Side-chain replacements in a minibinder for a pRiA4b Orf3-like protein

The target is a bacterial plasmid pRiA4b Orf3-like domain-containing protein: MDNSDAGTRGGQDSVLEVRVTLVDSVPEIWRRFELRGSLTLNQVHQVLQTAFGWEDAHLHRFVTSDPFAPLRPVDGEFPEVPQWLPGQQCEEPGDRSEEDCSLDQLLALGSGKAFYEYDFGDSWLHRLELVSRRPADDESPPARLIDGARRGPLEDSGGFPGYEEIMDALADVSHPDHAEHSAWVADMTGSDAPFDPAFLDVPAVNRTLVEQFRRTQAERKRRK

The starting binder has 64 residues and forms two helices: MSSRDFASREELKAFFRSKLEEFKELLAEAKELLANSSSKRARRDLKFIIRDLERKVANWEAHV

Folding the sequences together gives this model.
């Protein structure tokens, strides 16, 4: 049966093609997704955690403009800089709960662009860019990774300079920290295999995403 | 093995040093704007920006 009504039901929800890039990564580390526009920002957070291999061990936020861009007053007034956080971490006036905002709303506010910062110490800044939008249909999963490039950096590696320092040590057995960093990387990856900074297993990411949304749906059905 | 384009590794480290200087300049600008601002909202937003930049600068300085 051809679902010619998908437009009506998809008219209540959209599938967004979103490109996500780790800012300042060289070579570029990126993921391209199809995401339901109705996903809340806490759901988007979980998708990004899975797709970049993060361990959800640190604070995060969403913002609509690059927090590290040059400061530009508008009409002599410094513009508002709203941020979205997990509800329990909204401590300042003007902080917004990520559970109360959809991906559609965030990207509309940012004119097709948004940012996700994970770990305020290591400062992993992800730039989200809306590429296209279409109505959802019966075959549209909540989230799907289309493709990407390169392994997400290792958790707690110290931002890009720290991560690159670790990789320098791994590549040179005479490096004074070679043994220490090799052992640390083996612990972090659970493997003695050579570390591959280009590794990305798209099917495995998608299997995890499917499981995540199945679990969430089952929990919502049991809600009292 | 470290010779995987050693000149490229030095260029990458120079890129990170350049970004660090950019962040330091932004931090100085934000502090000056804060010092000259009387708006409660602007001061709050600038304090947030300053705190975020201070964390980033401190972390990057440790590694570049």
């Amino acid at each position: 049966m051809d679902n010619s009504d998908a437009g009506t039901r998809g008219g209540q929800d959209s599938v967004l093609e979103v490109r996500v890039t780790l800012v300042d990564s060289v070579p570029e580390i990126w993921r391209r997704f199809e995401l339901r526009g109705s996903l809340t920002l806490n759901q988007v957070h979980q998708v990004l955690q899975t797709a970049f291999g993060w361990e959800d061990a640190h604070l995060h936020r969403f913002v609509t403009s690059d927090p590290f861009a040059p400061l530009r007053p508008v009409d002599g007034e410094f513009p508002e800089v709203p941020q979205w956080l997990p509800g329990q971490q909204c401590e300042e006036p003007g902080d917004r709960s990520e559970e109360d905002c959809s991906l559609d709303q965030l990207l509309a506010l940012g004119s097709g662009k948004a940012f996700y910062e994970y770990d305020f110490g290591d400062s992993w800044l992800h730039r989200l860019e809306l590429v296209s939008r279409r109505p959802a249909d019966d075959e549209s999963p909540p989230a799907r990774l289309i493709d990407g490039a390169r392994r997400g950096p290792l958790e707690d590696s110290g931002g890009f300079p720290g991560y690159e320092e670790i990789m320098d040590a791994l590549a040179d057995v005479s490096h004074p920290d070679h043994a220490e960093h090799s052992a640390w990387v083996a612990d972090m990856t659970g493997s003695d295999a050579p570390f591959d900074p280009a590794f990305l297993d798209v099917p495995a990411v998608n299997r995890t995403l499917v499981e995540q949304f199945r679990r969430t749906q089952a929990e919502r059905k049991r809600r009292k | 093995m470290s010779s995987r384009d050693f000149a490229s590794r030095e260029e990458l480290k120079a890129f990170f040093r350049s970004k660090l200087e950019e962040f330091k300049e932004l931090l100085a600008e934000a502090k000056e704007l804060l010092a000259n601002s009387s708006s409660k909202r602007a001061r709050r937003d600038l304090k947030f920006i300053i705190r975020d930049l201070e964390r980033k600068v401190a972390n990057w300085e440790a590694h570049v």

The site consists largely of target loops. They offer a hydrophobic surface at Phe68, Pro70, Leu71 and Phe78, a small patch at Asp24 and Val26, and accessible backbone from Phe120 to Ser123. A target helix adds Phe160, Pro161 and the acidic Glu164 and Asp168, and a strand supplies Arg61. All structures and binding outcomes here are computed predictions, not measurements.

What happens when Phe15, in the binder's first helix, changes to Tyr? The result is a predicted gain. The phenylalanine rests against target Val26, whereas the tyrosine lies against target Asp24 and hydrogen bonds to it. An aromatic ring bearing a polar group may suit this spot beside a carboxylate. Elsewhere, binder Arg55 gains a hydrogen bond to the backbone of target Phe120, while some contact with target Leu71 and Gln83 is lost. This mutant becomes the best design so far.

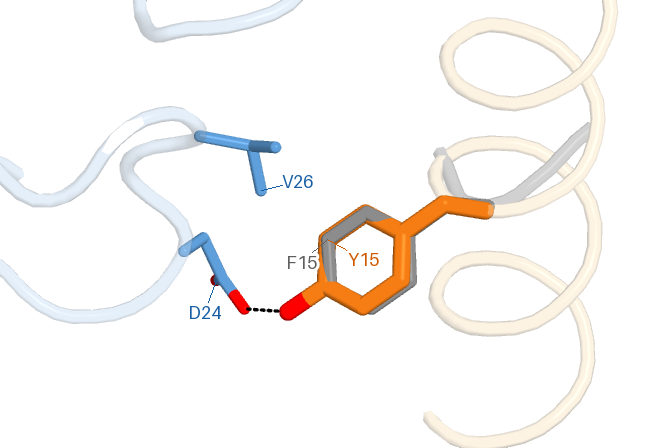
Phe15 to Tyr beside target Asp24 and Val26, with the old side chain gray, the new one orange and target residues blue. Only one of the repeated predictions is pictured each time, with dashes for its possible hydrogen bonds; some don't hold up in repeat predictions, and the text doesn't count them.

How does the design respond to Arg41 to Ser together with Arg55 to Lys, both in the second helix? It ranks lower, and neither replacement is kept. Arg41 reaches target Glu80 and hydrogen bonds to the backbone of target Phe78, but the short serine finds no lasting partner. Lys55 touches target Phe120 without the backbone hydrogen bond that arginine makes. Losing either arginine could explain the drop.

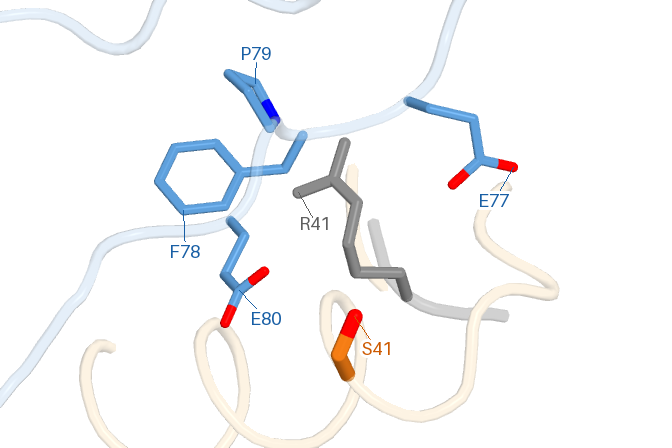
Arg41 to Ser beside target Glu77, Phe78, Pro79 and Glu80.

What comes of Ile49 to Trp and Asp52 to Ile, midway along the second helix? The rank stays about the same, so the pair is set aside. Trp49 keeps the isoleucine's contacts with target Leu71 and Phe78 and adds a hydrogen bond to the backbone of target Pro67. Ile52 gives up the salt bridge to target Arg61 and lies against target Phe68 and Phe120. The new contacts may offset the lost charge pair.

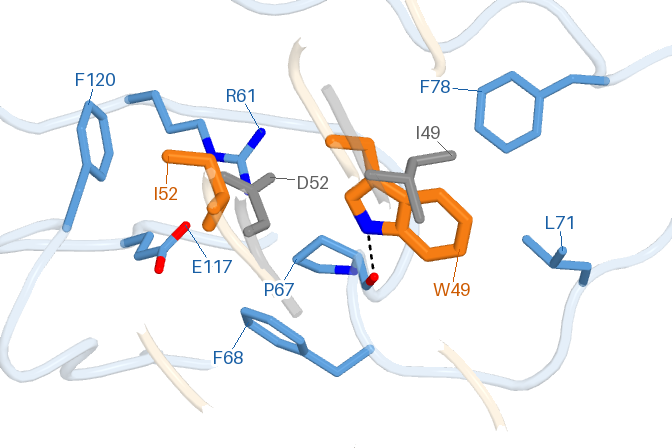
Ile49 to Trp and Asp52 to Ile among target Arg61, Pro67, Phe68, Leu71, Phe78 and Phe120.

What does Asp5 to Leu do, near the start of the first helix? It brings a large predicted loss and is dropped. Asp5 has no consistent contact with the target, yet the mutant cannot be placed reliably on the site. The contacts do not explain this; the aspartate may help stabilize the binder's own helix, as acidic residues near an amino end often do.

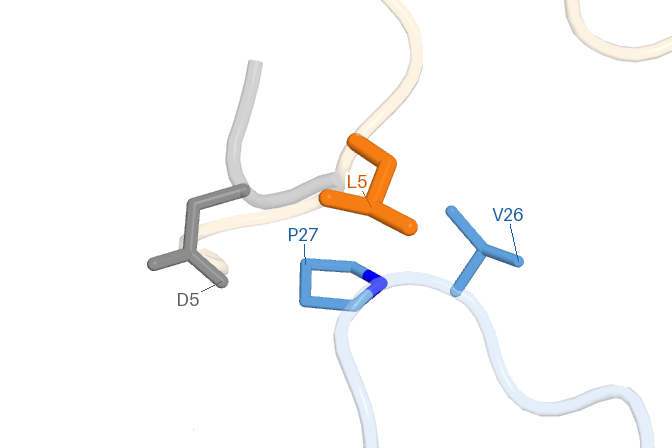
Asp5 to Leu, laid onto the earlier design's pose, with target Val26 and Pro27.

Where does Leu12 to Phe, in the first helix, leave the design? Far lower in rank, so Leu12 stays. The leucine fits against target Val26 and Glu164, while the mutant has no dependable modelled position. A bigger, more rigid ring may be hard to accommodate between these residues.

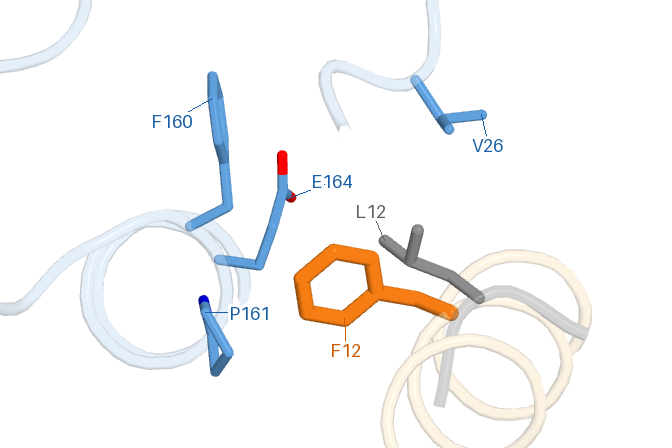
Leu12 to Phe, laid onto the earlier design's pose, with target Val26, Phe160, Pro161 and Glu164.

How does Phe16 to Tyr fare, one turn further along? There is no clear predicted change, and Phe16 is retained. Both rings meet target Phe160 and Pro161. The tyrosine adds a hydrogen bond to the backbone of target Asp24 but loses touch with target Glu164. The shared ring contacts probably matter more than the hydroxyl.

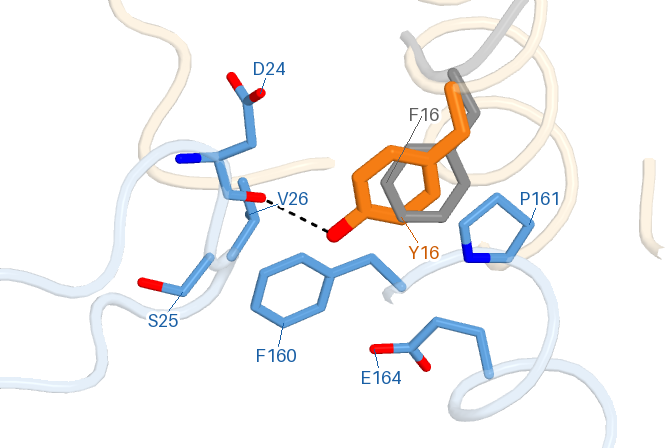
Phe16 to Tyr among target Asp24, Phe160, Pro161 and Glu164.

What follows from Leu26 to Asn, later in the first helix? The mutant ranks higher. Leucine makes nonpolar contact with target Ala69 and Pro70. Asparagine stays against that proline and hydrogen bonds to the backbone of target Phe68, which suggests that this loop edge rewards a polar partner. Binder Leu33 also regains target Leu71, while binder Asp52 loses contact with target Phe68. Asn26 joins Tyr15 in the best design so far.

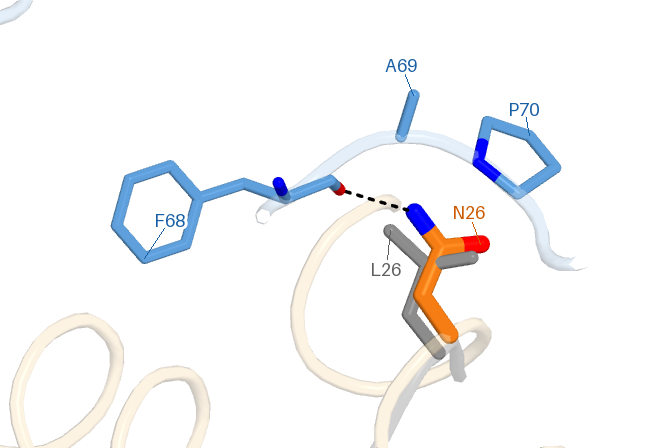
Leu26 to Asn beside target Phe68, Ala69 and Pro70.

With Asn26 in place, what is the effect of Leu12 to Phe? It gives a predicted loss, milder than before, and is again left out. The ring touches target Glu164 but lacks leucine's contact with target Val26. Nearby, binder Lys13 loses its salt bridge to target Asp168, and binder Tyr15 no longer sits snugly against target Asp24. The extra bulk seems to disturb its neighbors.

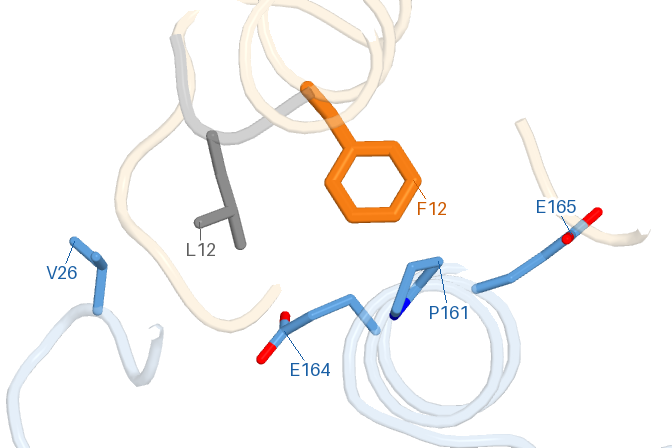
Leu12 to Phe among target Val26, Pro161, Glu164 and Glu165.

How does Tyr15 to Trp compare with the best design so far? The two rank about level, and Tyr15 remains. In this background both side chains cover target Asp24 and Val26, but only tyrosine hydrogen bonds to the aspartate. That bond therefore appears dispensable, perhaps because tryptophan's broader, partly polar ring compensates.

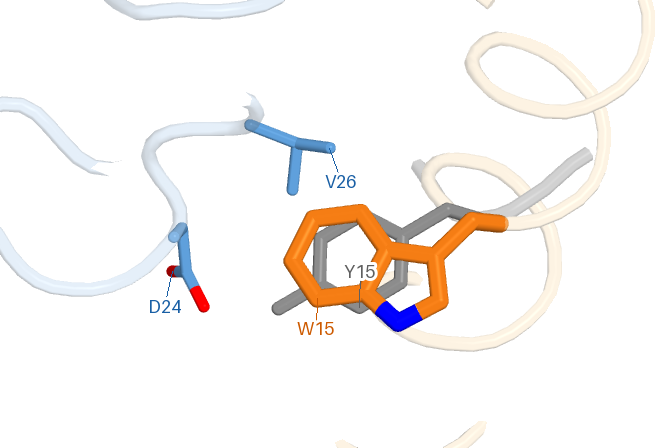
Tyr15 to Trp beside target Asp24 and Val26.

What if Tyr15 to Leu is combined with Lys19 to Tyr, on the next helical turn? A large predicted loss follows, and both are discarded. The mutant removes the ring and hydrogen bond of Tyr15 as well as the salt bridge of Lys19, all directed at target Asp24, and no trustworthy complex emerges. Stripping that aspartate of these partners is a plausible cause, though the effects of the two replacements cannot be separated.

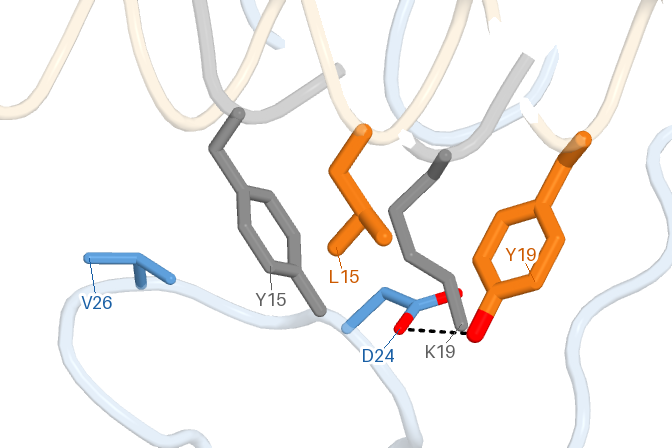
Tyr15 to Leu and Lys19 to Tyr with target Asp24 and Val26.

What results from Glu29 to Asp, toward the end of the first helix? The prediction is essentially unchanged, so Glu29 stays. Glutamate only grazes target Leu71, and the shorter aspartate makes no sustained contact. There seems to be little to lose at this peripheral position.

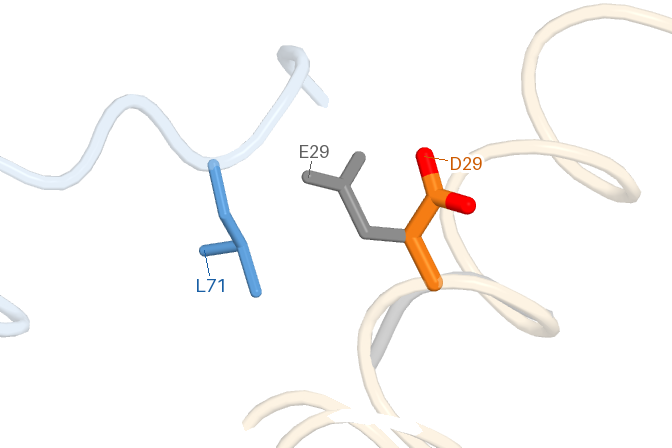
Glu29 to Asp near target Leu71.

How does Arg41 to Gln affect the ranking? It makes little difference and is not adopted. Here the arginine forms a salt bridge with target Glu77 and a hydrogen bond to the backbone of target Phe78, whereas glutamine merely brushes target Phe78 and Glu80. These bonds apparently count for little, so the earlier loss with Ser41 and Lys55 cannot simply be blamed on the missing Arg41.

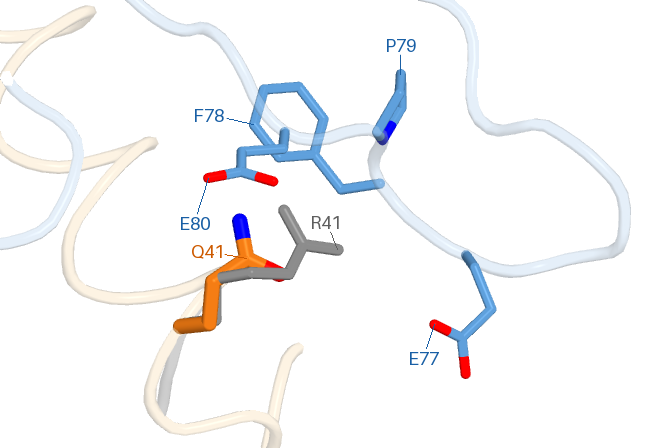
Arg41 to Gln beside target Glu77, Phe78, Pro79 and Glu80.

What do Tyr15 to Phe and Asn26 to Ile do together? This mutant ranks lower, leaving Tyr15 and Asn26 in place. Phe15 still covers target Asp24 and Val26, and Ile26 spreads over target Ala69, Pro70 and Leu71, but the hydrogen bonds to target Asp24 and the Phe68 backbone disappear. Added nonpolar contact does not seem to replace the polar groups. That agrees with the earlier single replacements, although each position's share here is unknown.

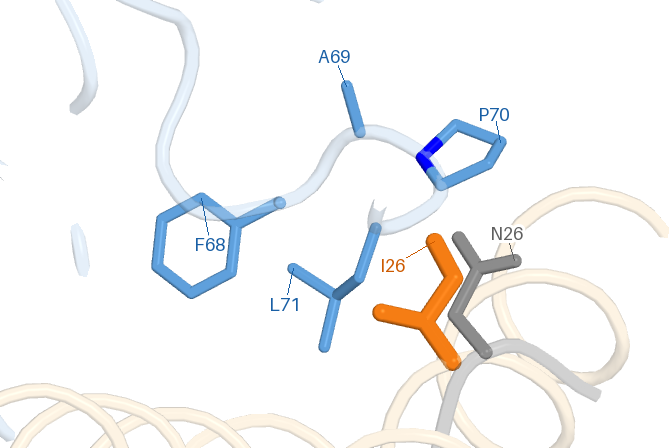
Asn26 to Ile beside target Phe68, Ala69, Pro70 and Leu71.

What is the outcome of Phe48 to Arg in the second helix, with Val64 to Leu at the binder's tail? The pair yields a predicted gain, and both enter the best design so far. Phe48 leans on target Glu92, while Arg48 lies along target Gln83 and hydrogen bonds to the backbone of target Val81, despite the nearby positive charge of target Arg61. Target Glu92 now forms a salt bridge with binder Arg51. Leu64 touches target Pro161 as valine does, and binder His63 trades a hydrogen bond to target Glu165 for contact with target Gly158. The polar contacts around Arg48 offer one explanation, but either replacement could be responsible.

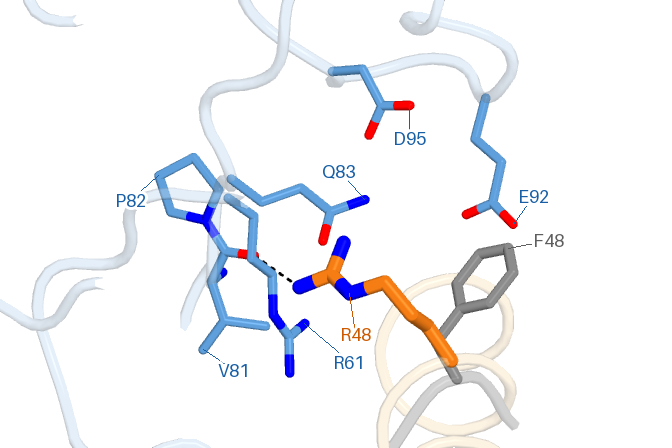
Phe48 to Arg among target Arg61, Val81, Gln83 and Glu92.

How does Arg9 to Lys, early in the first helix, turn out? The rank holds about steady, and Arg9 is kept. Arginine forms salt bridges with target Glu164 and Asp168 and hydrogen bonds to the glutamate's backbone, whereas lysine only rests against the aspartate. The contacts alone would suggest a loss; perhaps a positive charge near this acidic helix is enough.

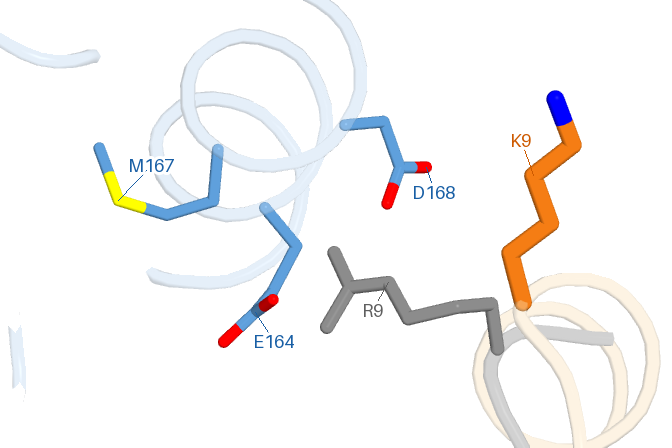
Arg9 to Lys beside target Glu164, Met167 and Asp168.

What does Leu46 to Ile change in the second helix? It brings neither a clear predicted gain nor a loss, so Leu46 remains. Both isomers meet target Phe78. Isoleucine also reaches target Leu71, and binder Arg55 picks up a salt bridge to target Glu117, without evident benefit. Either hydrophobic shape appears adequate.

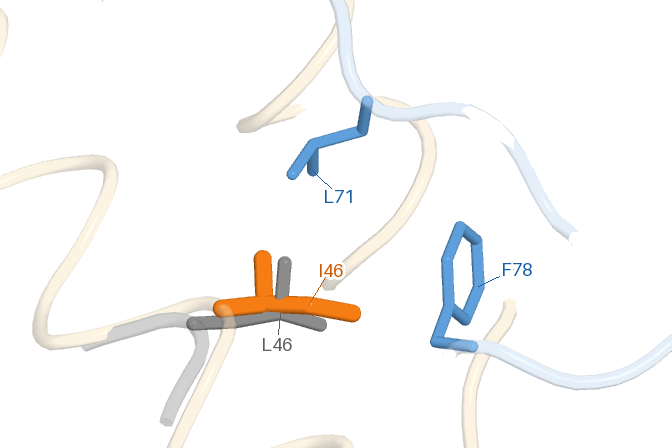
Leu46 to Ile beside target Leu71 and Phe78.

The best design overall carries Phe15 to Tyr, Leu26 to Asn, Phe48 to Arg and Val64 to Leu. It ranks far higher than the starting binder, and its interface is predicted with confidence.

Its sequence is: MSSRDFASREELKAYFRSKLEEFKENLAEAKELLANSSSKRARRDLKRIIRDLERKVANWEAHL

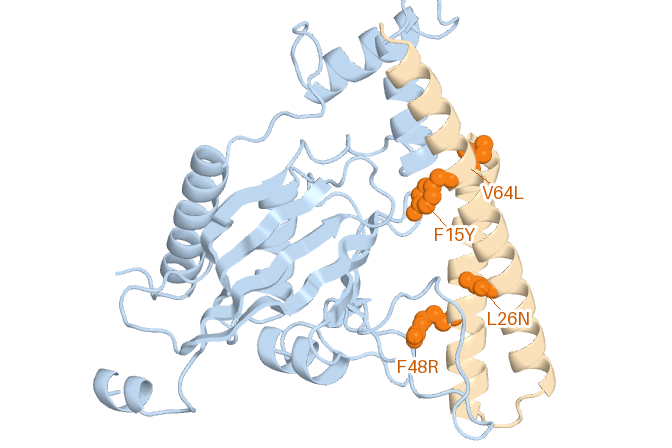
The whole final complex, with the target pale blue, the binder pale orange and the side chains that differ from the start as orange spheres.

Along the binder's first helix, the predictions favor Leu12 against target Val26, Tyr or Trp at position 15 with Lys19 beside target Asp24, and Phe or Tyr at position 16 over target Phe160 and Pro161. They prefer Asn26, which can pair with the backbone of target Phe68, and accept Arg or Lys at position 9 facing the acidic target helix.

In the modelled interface, binder Phe23, Leu33, Leu46, Ile49 and Leu53 cover the hydrophobic surface of target Phe68, Leu71 and Phe78, while binder Trp60 and His63 meet target Pro161, though most of these positions are never varied. Binder Asp52 pairs with target Arg61, and binder Arg55, Lys56 and Asn59 hydrogen bond to target loop backbone. Arg48 and Leu64 are favored as a pair, and positions 29 and 41 allow some latitude.

The predictions disfavor Phe at binder position 12 and Leu at position 5, along with the combinations Leu15 with Tyr19, Ser41 with Lys55, and Phe15 with Ile26. Overall they favor a well-fitted hydrophobic face, bordered by polar side chains that reach the target's carboxylates and exposed backbone.